# Tuning a minibinder against a Pandoraea cupin

The target is a cupin from the bacterium Pandoraea, a member of a protein family known for its small β-barrel fold. The binding site combines a short helix and its adjoining loop with nearby strands and another loop. An 87-residue minibinder meets this surface with two helices.

Target sequence: MTASSTPSLITFAPAQAGEAIFDHPAEARRVSGNPQRVTRPFYTDALGEFDCGEWTCEPGAWCIAFGPHRQEYFSIIEGRIRISDLEGNASEFGPGDACVIPAGFEGVFEVVEPVRKHFVMFERKAT

Starting binder: GKKKKEEQEEKAKKLLFLVMKAFFLAERVGMSERKLEELGRIMRKLQRDKNDPKAIRKHKKELARIIEELVEEDSAFSSLKEELEKI

Modelled complex:
Amino acid sequence: MTASSTPSLITFAPAQAGEAIFDHPAEARRVSGNPQRVTRPFYTDALGEFDCGEWTCEPGAWCIAFGPHRQEYFSIIEGRIRISDLEGNASEFGPGDACVIPAGFEGVFEVVEPVRKHFVMFERKAT
Amino acid sequence: GKKKKEEQEEKAKKLLFLVMKAFFLAERVGMSERKLEELGRIMRKLQRDKNDPKAIRKHKKELARIIEELVEEDSAFSSLKEELEKI
């Protein structure tokens, strides 16, 4: 295997997406509804630390907890969400808005209107 | 009255946040799936019934029982038990 090749760009064109992954929030974490989530992965690096793609979700709400090494950037393409912490502080995001969910965050992720977002999940593996 | 209704809604919100704290702590310390599901069920009941004082009192009682069981397994839950008693 040669090391001379230059890798190609990965665009978020529909033909470039990996196989769609369908799931729901775990029952124990659900606050309201049982929304279907669809992940369309576009790129994951060799170590699985950098994972990005497109995600859609029906209205509903569930608890999220990020460990000390997991962070997420996202931008909203369509729809509206609300993210709150356990002290009751909440922020809403609609089309064109972006957010970072930092490592250690605990709270509630709510989909208010059917949402489509682009995301980058970063999770540092062992050093 | 209206003031008492607002106090009841705040009580339901405090209970909801407390059970979420208990759920995250239980998950972190490796409590059984049964305990996690019991906590999740209370979360959904509190959200569903947030405007029903009788139901909220019933759910608080159920939460108190589960918190007592959690404290017996891991003393990390003692502060949540104390918090619950103030609600």

Every structure here is computed, and every verdict on binding comes from those models, not from measurement.

On the target, Val31, Cys63, Leu86 and Val108 offer nonpolar surface, while Arg29 and Glu106 supply charges. Both chains have a Glu27, so it pays to watch which is meant. Each variant is made from the parent, the best design up to that point.

## Lys21Tyr, Phe23Tyr and Glu27Arg

In the binder's first helix, Lys21 rests on the target's Leu86, Phe23 lies against Ala28 and Arg29, and Glu27 forms a salt bridge with Arg29. This variant carries Lys21Tyr, Phe23Tyr and Glu27Arg.

It is predicted to be a much weaker binder than the parent, and it cannot be placed reliably on the target. Turning the salt bridge into a meeting of positive charges is a plausible cause, though either tyrosine could contribute.

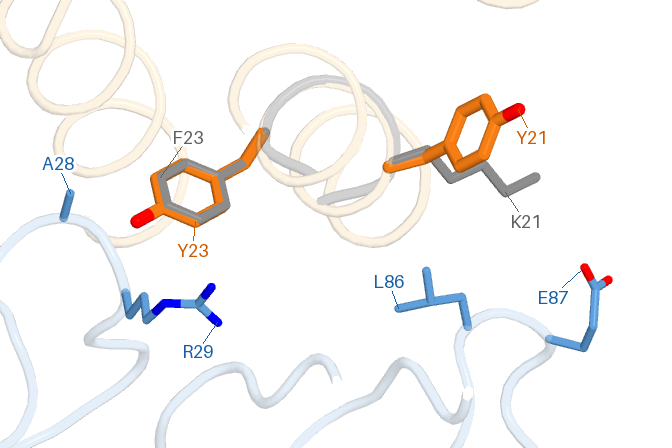
Lys21Tyr and Phe23Tyr laid onto the parent's pose near target Ala28, Arg29 and Leu86, with old side chains gray, new ones orange and target residues blue. Throughout, dashed lines are the polar contacts of just the one model drawn; the description keeps to bonds found in a majority of the models.

## Phe24His, Glu27Trp and Leu36Ile

The binder's Phe24 covers the target's Cys63, Ile64, Ala65, Leu86 and Glu106. Phe24His comes with Glu27Trp at the salt bridge and Leu36Ile in the second helix, where the leucine only grazes target Ala28.

Predicted binding drops sharply, and no dependable pose emerges. Histidine makes a largely nonpolar contact more polar, and tryptophan cannot supply glutamate's charge. Either might hurt, but the three swaps cannot be separated.

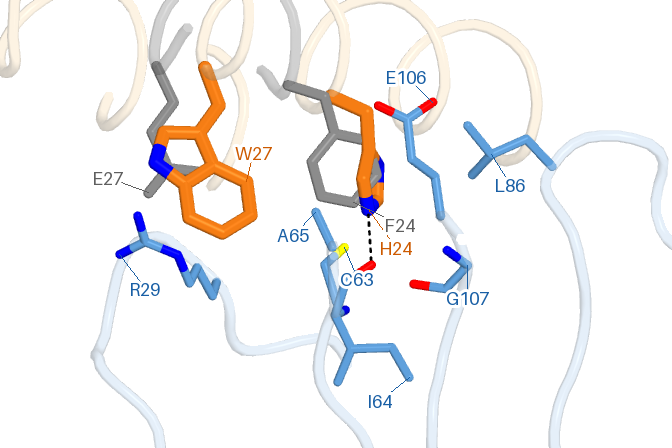
Phe24His and Glu27Trp with target Arg29, Cys63, Leu86 and Glu106.

## Glu27Ser, Gly40Ser and Arg44Leu

The binder's Arg44 hydrogen-bonds to the backbone of target Glu27 and lies along Arg30 and Val31, while Gly40 just brushes Ala28 and Arg30. Arg44Leu and Gly40Ser are joined by Glu27Ser at the binder's salt bridge.

The target is expected to be bound less well than by the parent, and the arrangement is uncertain. Serine cannot replace the charge pair, nor leucine the hydrogen bond, so there are at least two suspects.

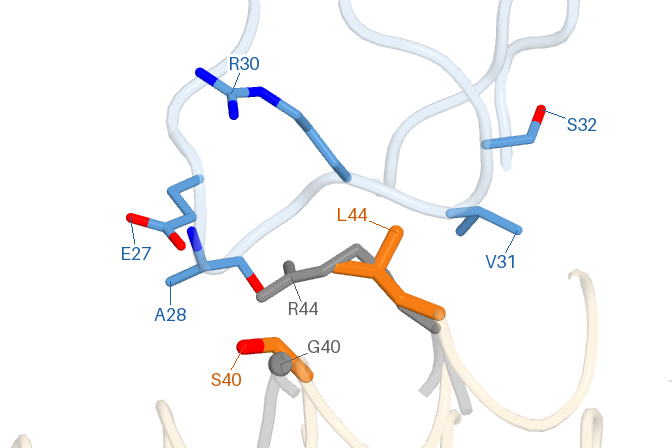
Arg44Leu and Gly40Ser with target Glu27, Ala28, Arg30 and Val31.

## Phe24Glu

Phe24Glu alone puts an acid in place of the binder ring that spans target Cys63, Leu86 and their neighbors.

In the model, it makes binding far worse and leaves no trustworthy pose. A carboxylate here would probably have to shed water against nonpolar groups while also sitting near the target's negative Glu106.

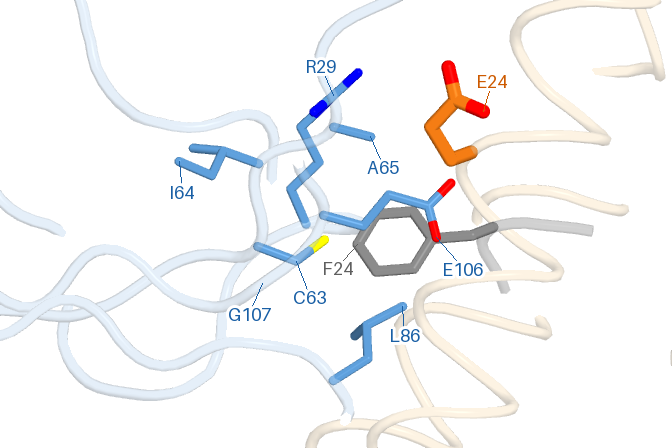
Phe24Glu with target Cys63, Ala65, Leu86 and Glu106.

## Gly40Thr

Gly40Thr adds a small polar side chain where the binder's second helix barely reaches target Ala28 and Arg30.

The prediction places it about level with the parent, which stays. Thr40 hydrogen-bonds to the Ala28 backbone and touches Arg29, while the binder's Phe23 and Phe24 pick up Cys63 and Gly107, respectively. However, binder Arg44 loses its hydrogen bond and its Arg30 contact, Phe17 leaves Leu86, and binder Glu37 comes close to the like-charged target Glu27. The gains and losses seem to cancel.

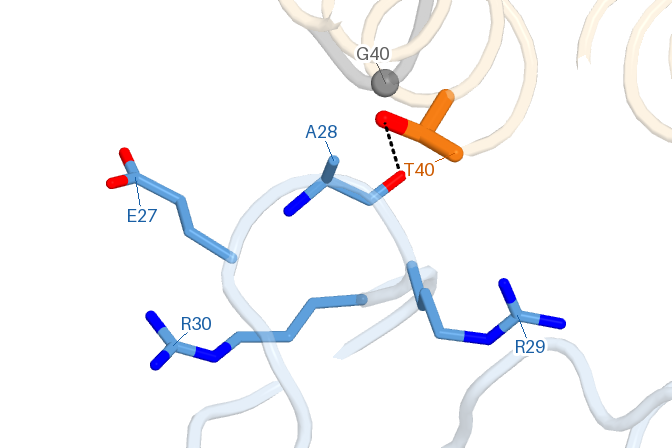
Gly40Thr with target Glu27, Ala28, Arg29 and Arg30.

## Lys21Ala, Phe23Gly and Glu27Asp

Lys21Ala, Phe23Gly and Glu27Asp shorten the binder residue on target Leu86, remove the ring against Ala28 and Arg29, and trim the salt-bridging acid.

The modelled binder appears to hold the target much less tightly, with no settled pose. Aspartate keeps the charge but has less reach, and glycine both gives up packing and tends to destabilize helices. The loss could come from any of the three.

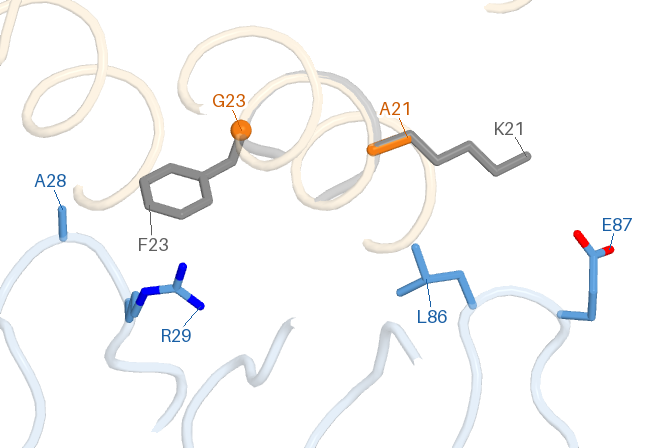
Lys21Ala and Phe23Gly laid onto the parent's pose near target Ala28, Arg29 and Leu86.

## Arg44Leu

This variant takes Arg44Leu by itself, replacing the binder's link to target Glu27, Arg30 and Val31.

It is computed to be by far the weaker binder, and its position on the target is unresolved. Arginine's length and polar tip probably both matter, since Gly40Thr lost the hydrogen bond without an overall penalty. Why the earlier triple containing Arg44Leu suffered less is unexplained.

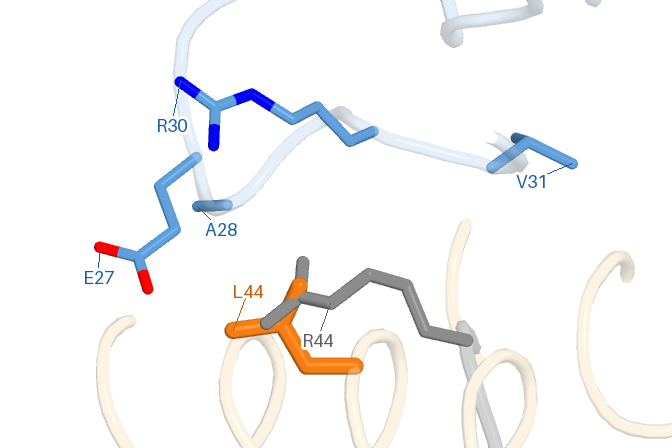
Arg44Leu with target Glu27, Ala28, Arg30 and Val31.

## Glu27Phe, Leu36Glu and Gln47Ile

The binder's Gln47 leans on target Val31 from the second helix. Gln47Ile is combined with Glu27Phe at the Arg29 salt bridge and Leu36Glu at the light contact with Ala28.

Predicted binding falls steeply, and the model offers no reliable complex. Isoleucine might seem a natural partner for valine, but its effect cannot be told apart from the missing salt bridge or the new charge at position 36.

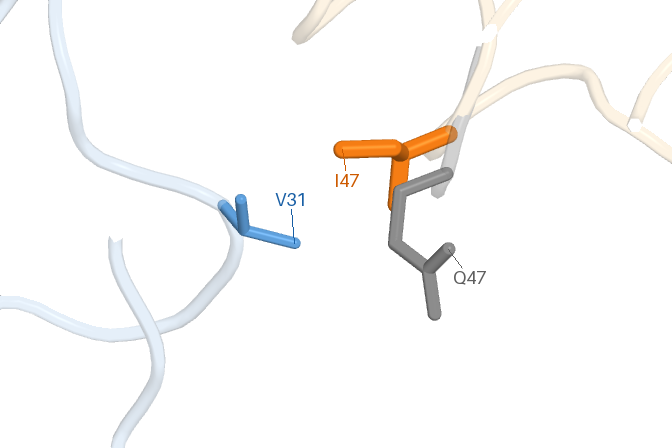
Gln47Ile with target Val31.

## Phe17Leu

The binder's Phe17, in the first helix, sits against the target's Leu86 and Gly88. Phe17Leu exchanges its ring for a smaller, branched hydrocarbon.

The target is expected to be bound better than before, and this variant becomes the parent. Leu17 touches the same residues, so the contacts do not explain the gain. Leucine may simply fit this loop more comfortably.

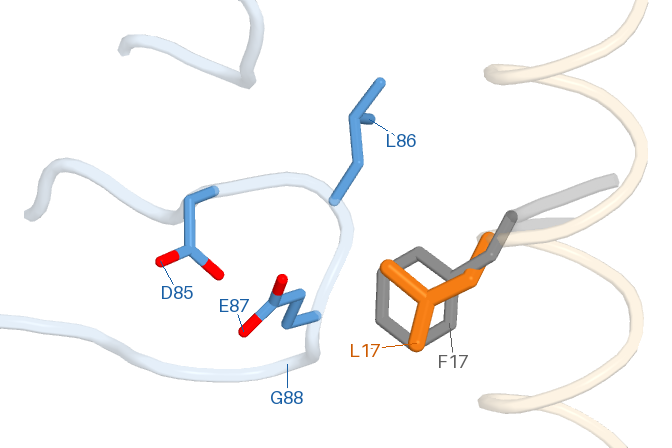
Phe17Leu with target Asp85, Leu86, Glu87 and Gly88.

## Met43Glu

The binder's Met43 reaches from the second helix to target Cys63. Met43Glu puts a charged side chain there.

The swap makes predicted binding much worse than the parent's, with no credible pose. Methionine is flexible and nonpolar, a good match for cysteine, whereas glutamate likely pays heavily for being tucked away from water.

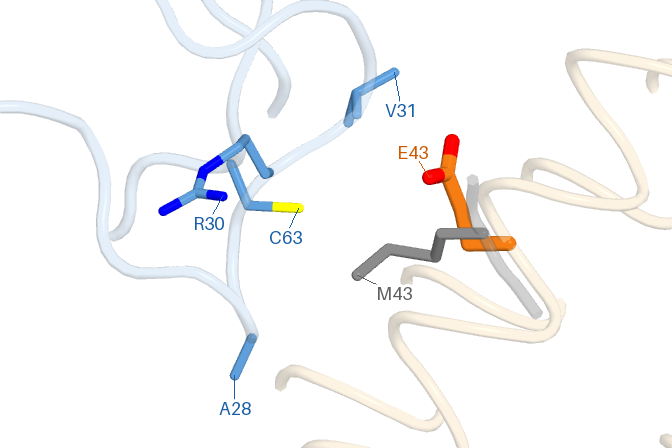
Met43Glu with target Ala28, Arg30, Val31 and Cys63.

## Phe24Leu

Phe24Leu replaces the binder ring that contacts target Cys63, Ile64, Ala65, Leu86 and Glu106.

The prediction puts it above the parent, so it is carried forward alongside Leu17. Leu24 touches only Leu86 and Glu106. Elsewhere, binder Met43 gains a contact with Arg29 and Met20 loses one with Leu86. Set beside Phe24Glu, this suggests that the site needs nonpolar character but not a ring. The smaller side chain may let the helices settle better despite touching less.

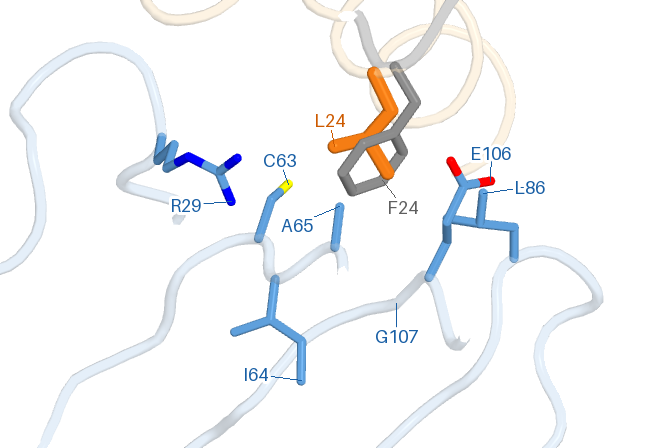
Phe24Leu with target Cys63, Ile64, Ala65, Leu86 and Glu106.

## Glu27Val, Arg44Asp and Gln47Tyr

In this parent, binder Arg44 hydrogen-bonds to the backbones of target Glu27 and Arg30 and lies against Arg30 and Val31. Arg44Asp comes with Glu27Val at the binder's salt bridge and Gln47Tyr beside target Val31.

The binder appears far less tightly bound in the prediction, and its placement is doubtful. Aspartate is short and cannot donate arginine's hydrogen bonds, while valine cannot pair with Arg29. Tyrosine's share is unknown.

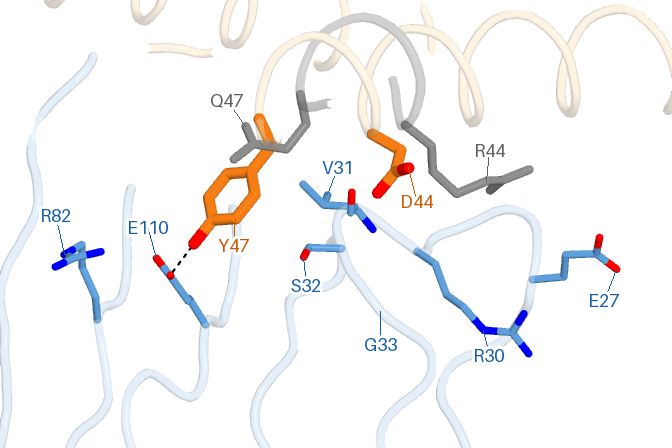
Arg44Asp and Gln47Tyr with target Glu27, Arg30, Val31 and Ser32.

## Glu27Ile

Glu27Ile changes only the binder's salt-bridge partner for target Arg29.

The variant is predicted to be much the weaker binder, without a convincing pose. This is direct evidence that the position matters, most likely through its charge pair. It also fits the poor showing of every earlier combination that replaced this glutamate.

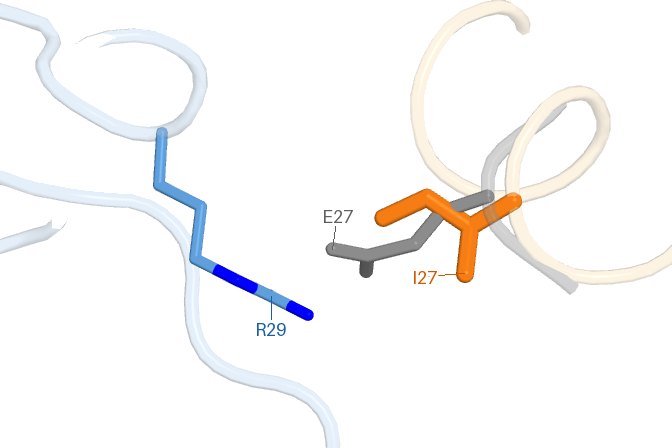
Glu27Ile with target Arg29.

## Leu24Thr, Leu36Gln and Arg44Thr

Binder Leu24 contacts target Leu86 and Glu106, Leu36 skims Ala28, and Arg44 holds the stretch from Glu27 to Val31. Leu24Thr, Leu36Gln and Arg44Thr put a neutral polar residue at each.

Computed binding drops a long way, and no pose can be trusted. Threonine probably offers too little nonpolar surface at 24 and too little reach at 44, although no swap is isolated.

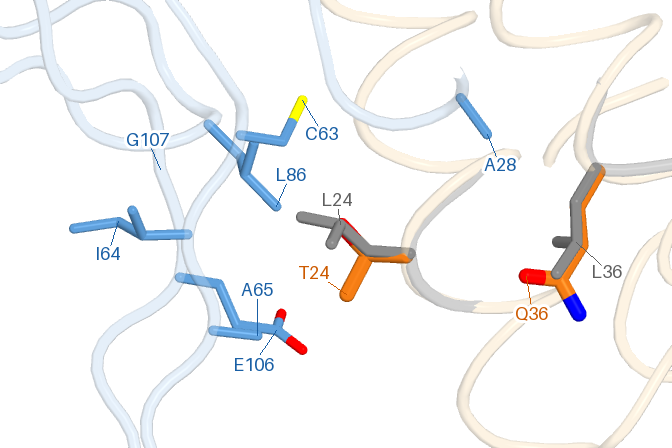
Leu24Thr and Leu36Gln laid onto the parent's pose near target Ala28, Cys63, Leu86 and Glu106.

## Gln47Asn

Gln47Asn keeps the binder's amide next to target Val31 but shortens the side chain by one carbon.

The target is predicted to be bound better, making this the new parent, with Leu17 and Leu24 retained. Asn47 still rests on Val31, and no new contact accounts for the improvement. A shorter side chain may give up less freedom on binding.

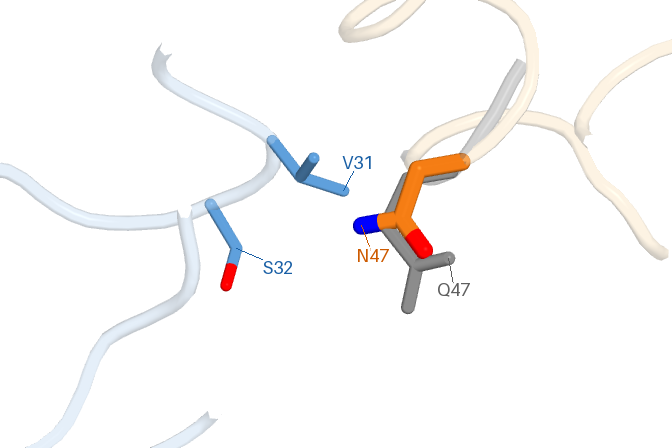
Gln47Asn with target Val31 and Ser32.

## Met20Tyr, Arg28Lys and Leu36Lys

Binder Met20 nestles against target Val31, Cys63 and Val108, Arg28 forms a salt bridge with Glu106, and Leu36 just touches Ala28. The swaps are Met20Tyr, Arg28Lys and Leu36Lys.

Together they improve modelled binding, and all three are kept. Tyr20 meets the same residues as methionine did, Lys28 preserves the salt bridge, and Lys36 remains at the fringe. Binder Phe23 and Leu24 both gain contact with Cys63, while Leu24 leaves Glu106. Snugger packing around Cys63 may be the reason, but no single swap can claim the credit.

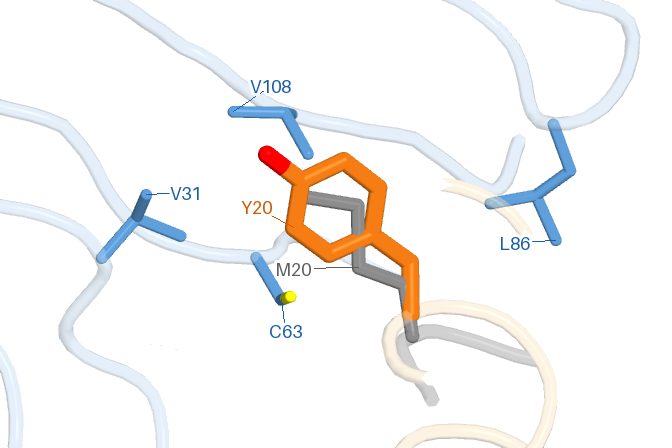
Met20Tyr with target Val31, Cys63, Leu86 and Val108.

## The resulting design

The best design overall carries Phe17Leu, Met20Tyr, Phe24Leu, Arg28Lys, Leu36Lys and Gln47Asn. It is predicted to bind far better than the starting binder, and its interface is modelled with confidence.

Final binder: GKKKKEEQEEKAKKLLLLVYKAFLLAEKVGMSERKKEELGRIMRKLNRDKNDPKAIRKHKKELARIIEELVEEDSAFSSLKEELEKI

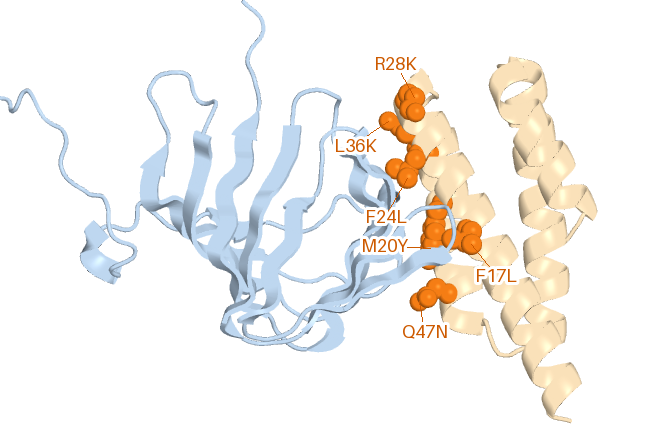
The final complex, with the target pale blue, the binder pale orange and side chains that differ from the start as orange spheres.

## What this target wants

The predictions favor a largely nonpolar core around target Cys63, formed by the binder's Tyr20, Phe23, Leu24 and Met43, with Leu17, Lys21 and Leu24 covering Leu86. Leucine is preferred to phenylalanine at 17 and 24, so extra bulk is not automatically useful.

Around that core, the models favor long charged side chains: binder Glu27 for target Arg29, and Arg44 for the backbone of target Glu27 and Arg30. A positive residue at binder position 28 pairs with Glu106 in both the starting and final designs. Asparagine suits position 47 beside Val31, while position 40 tolerates threonine and the peripheral position 36 can carry lysine.

The predictions argue most clearly against putting an acid at binder position 24 or 43, and against trading the binder's Glu27 or Arg44 for a nonpolar residue.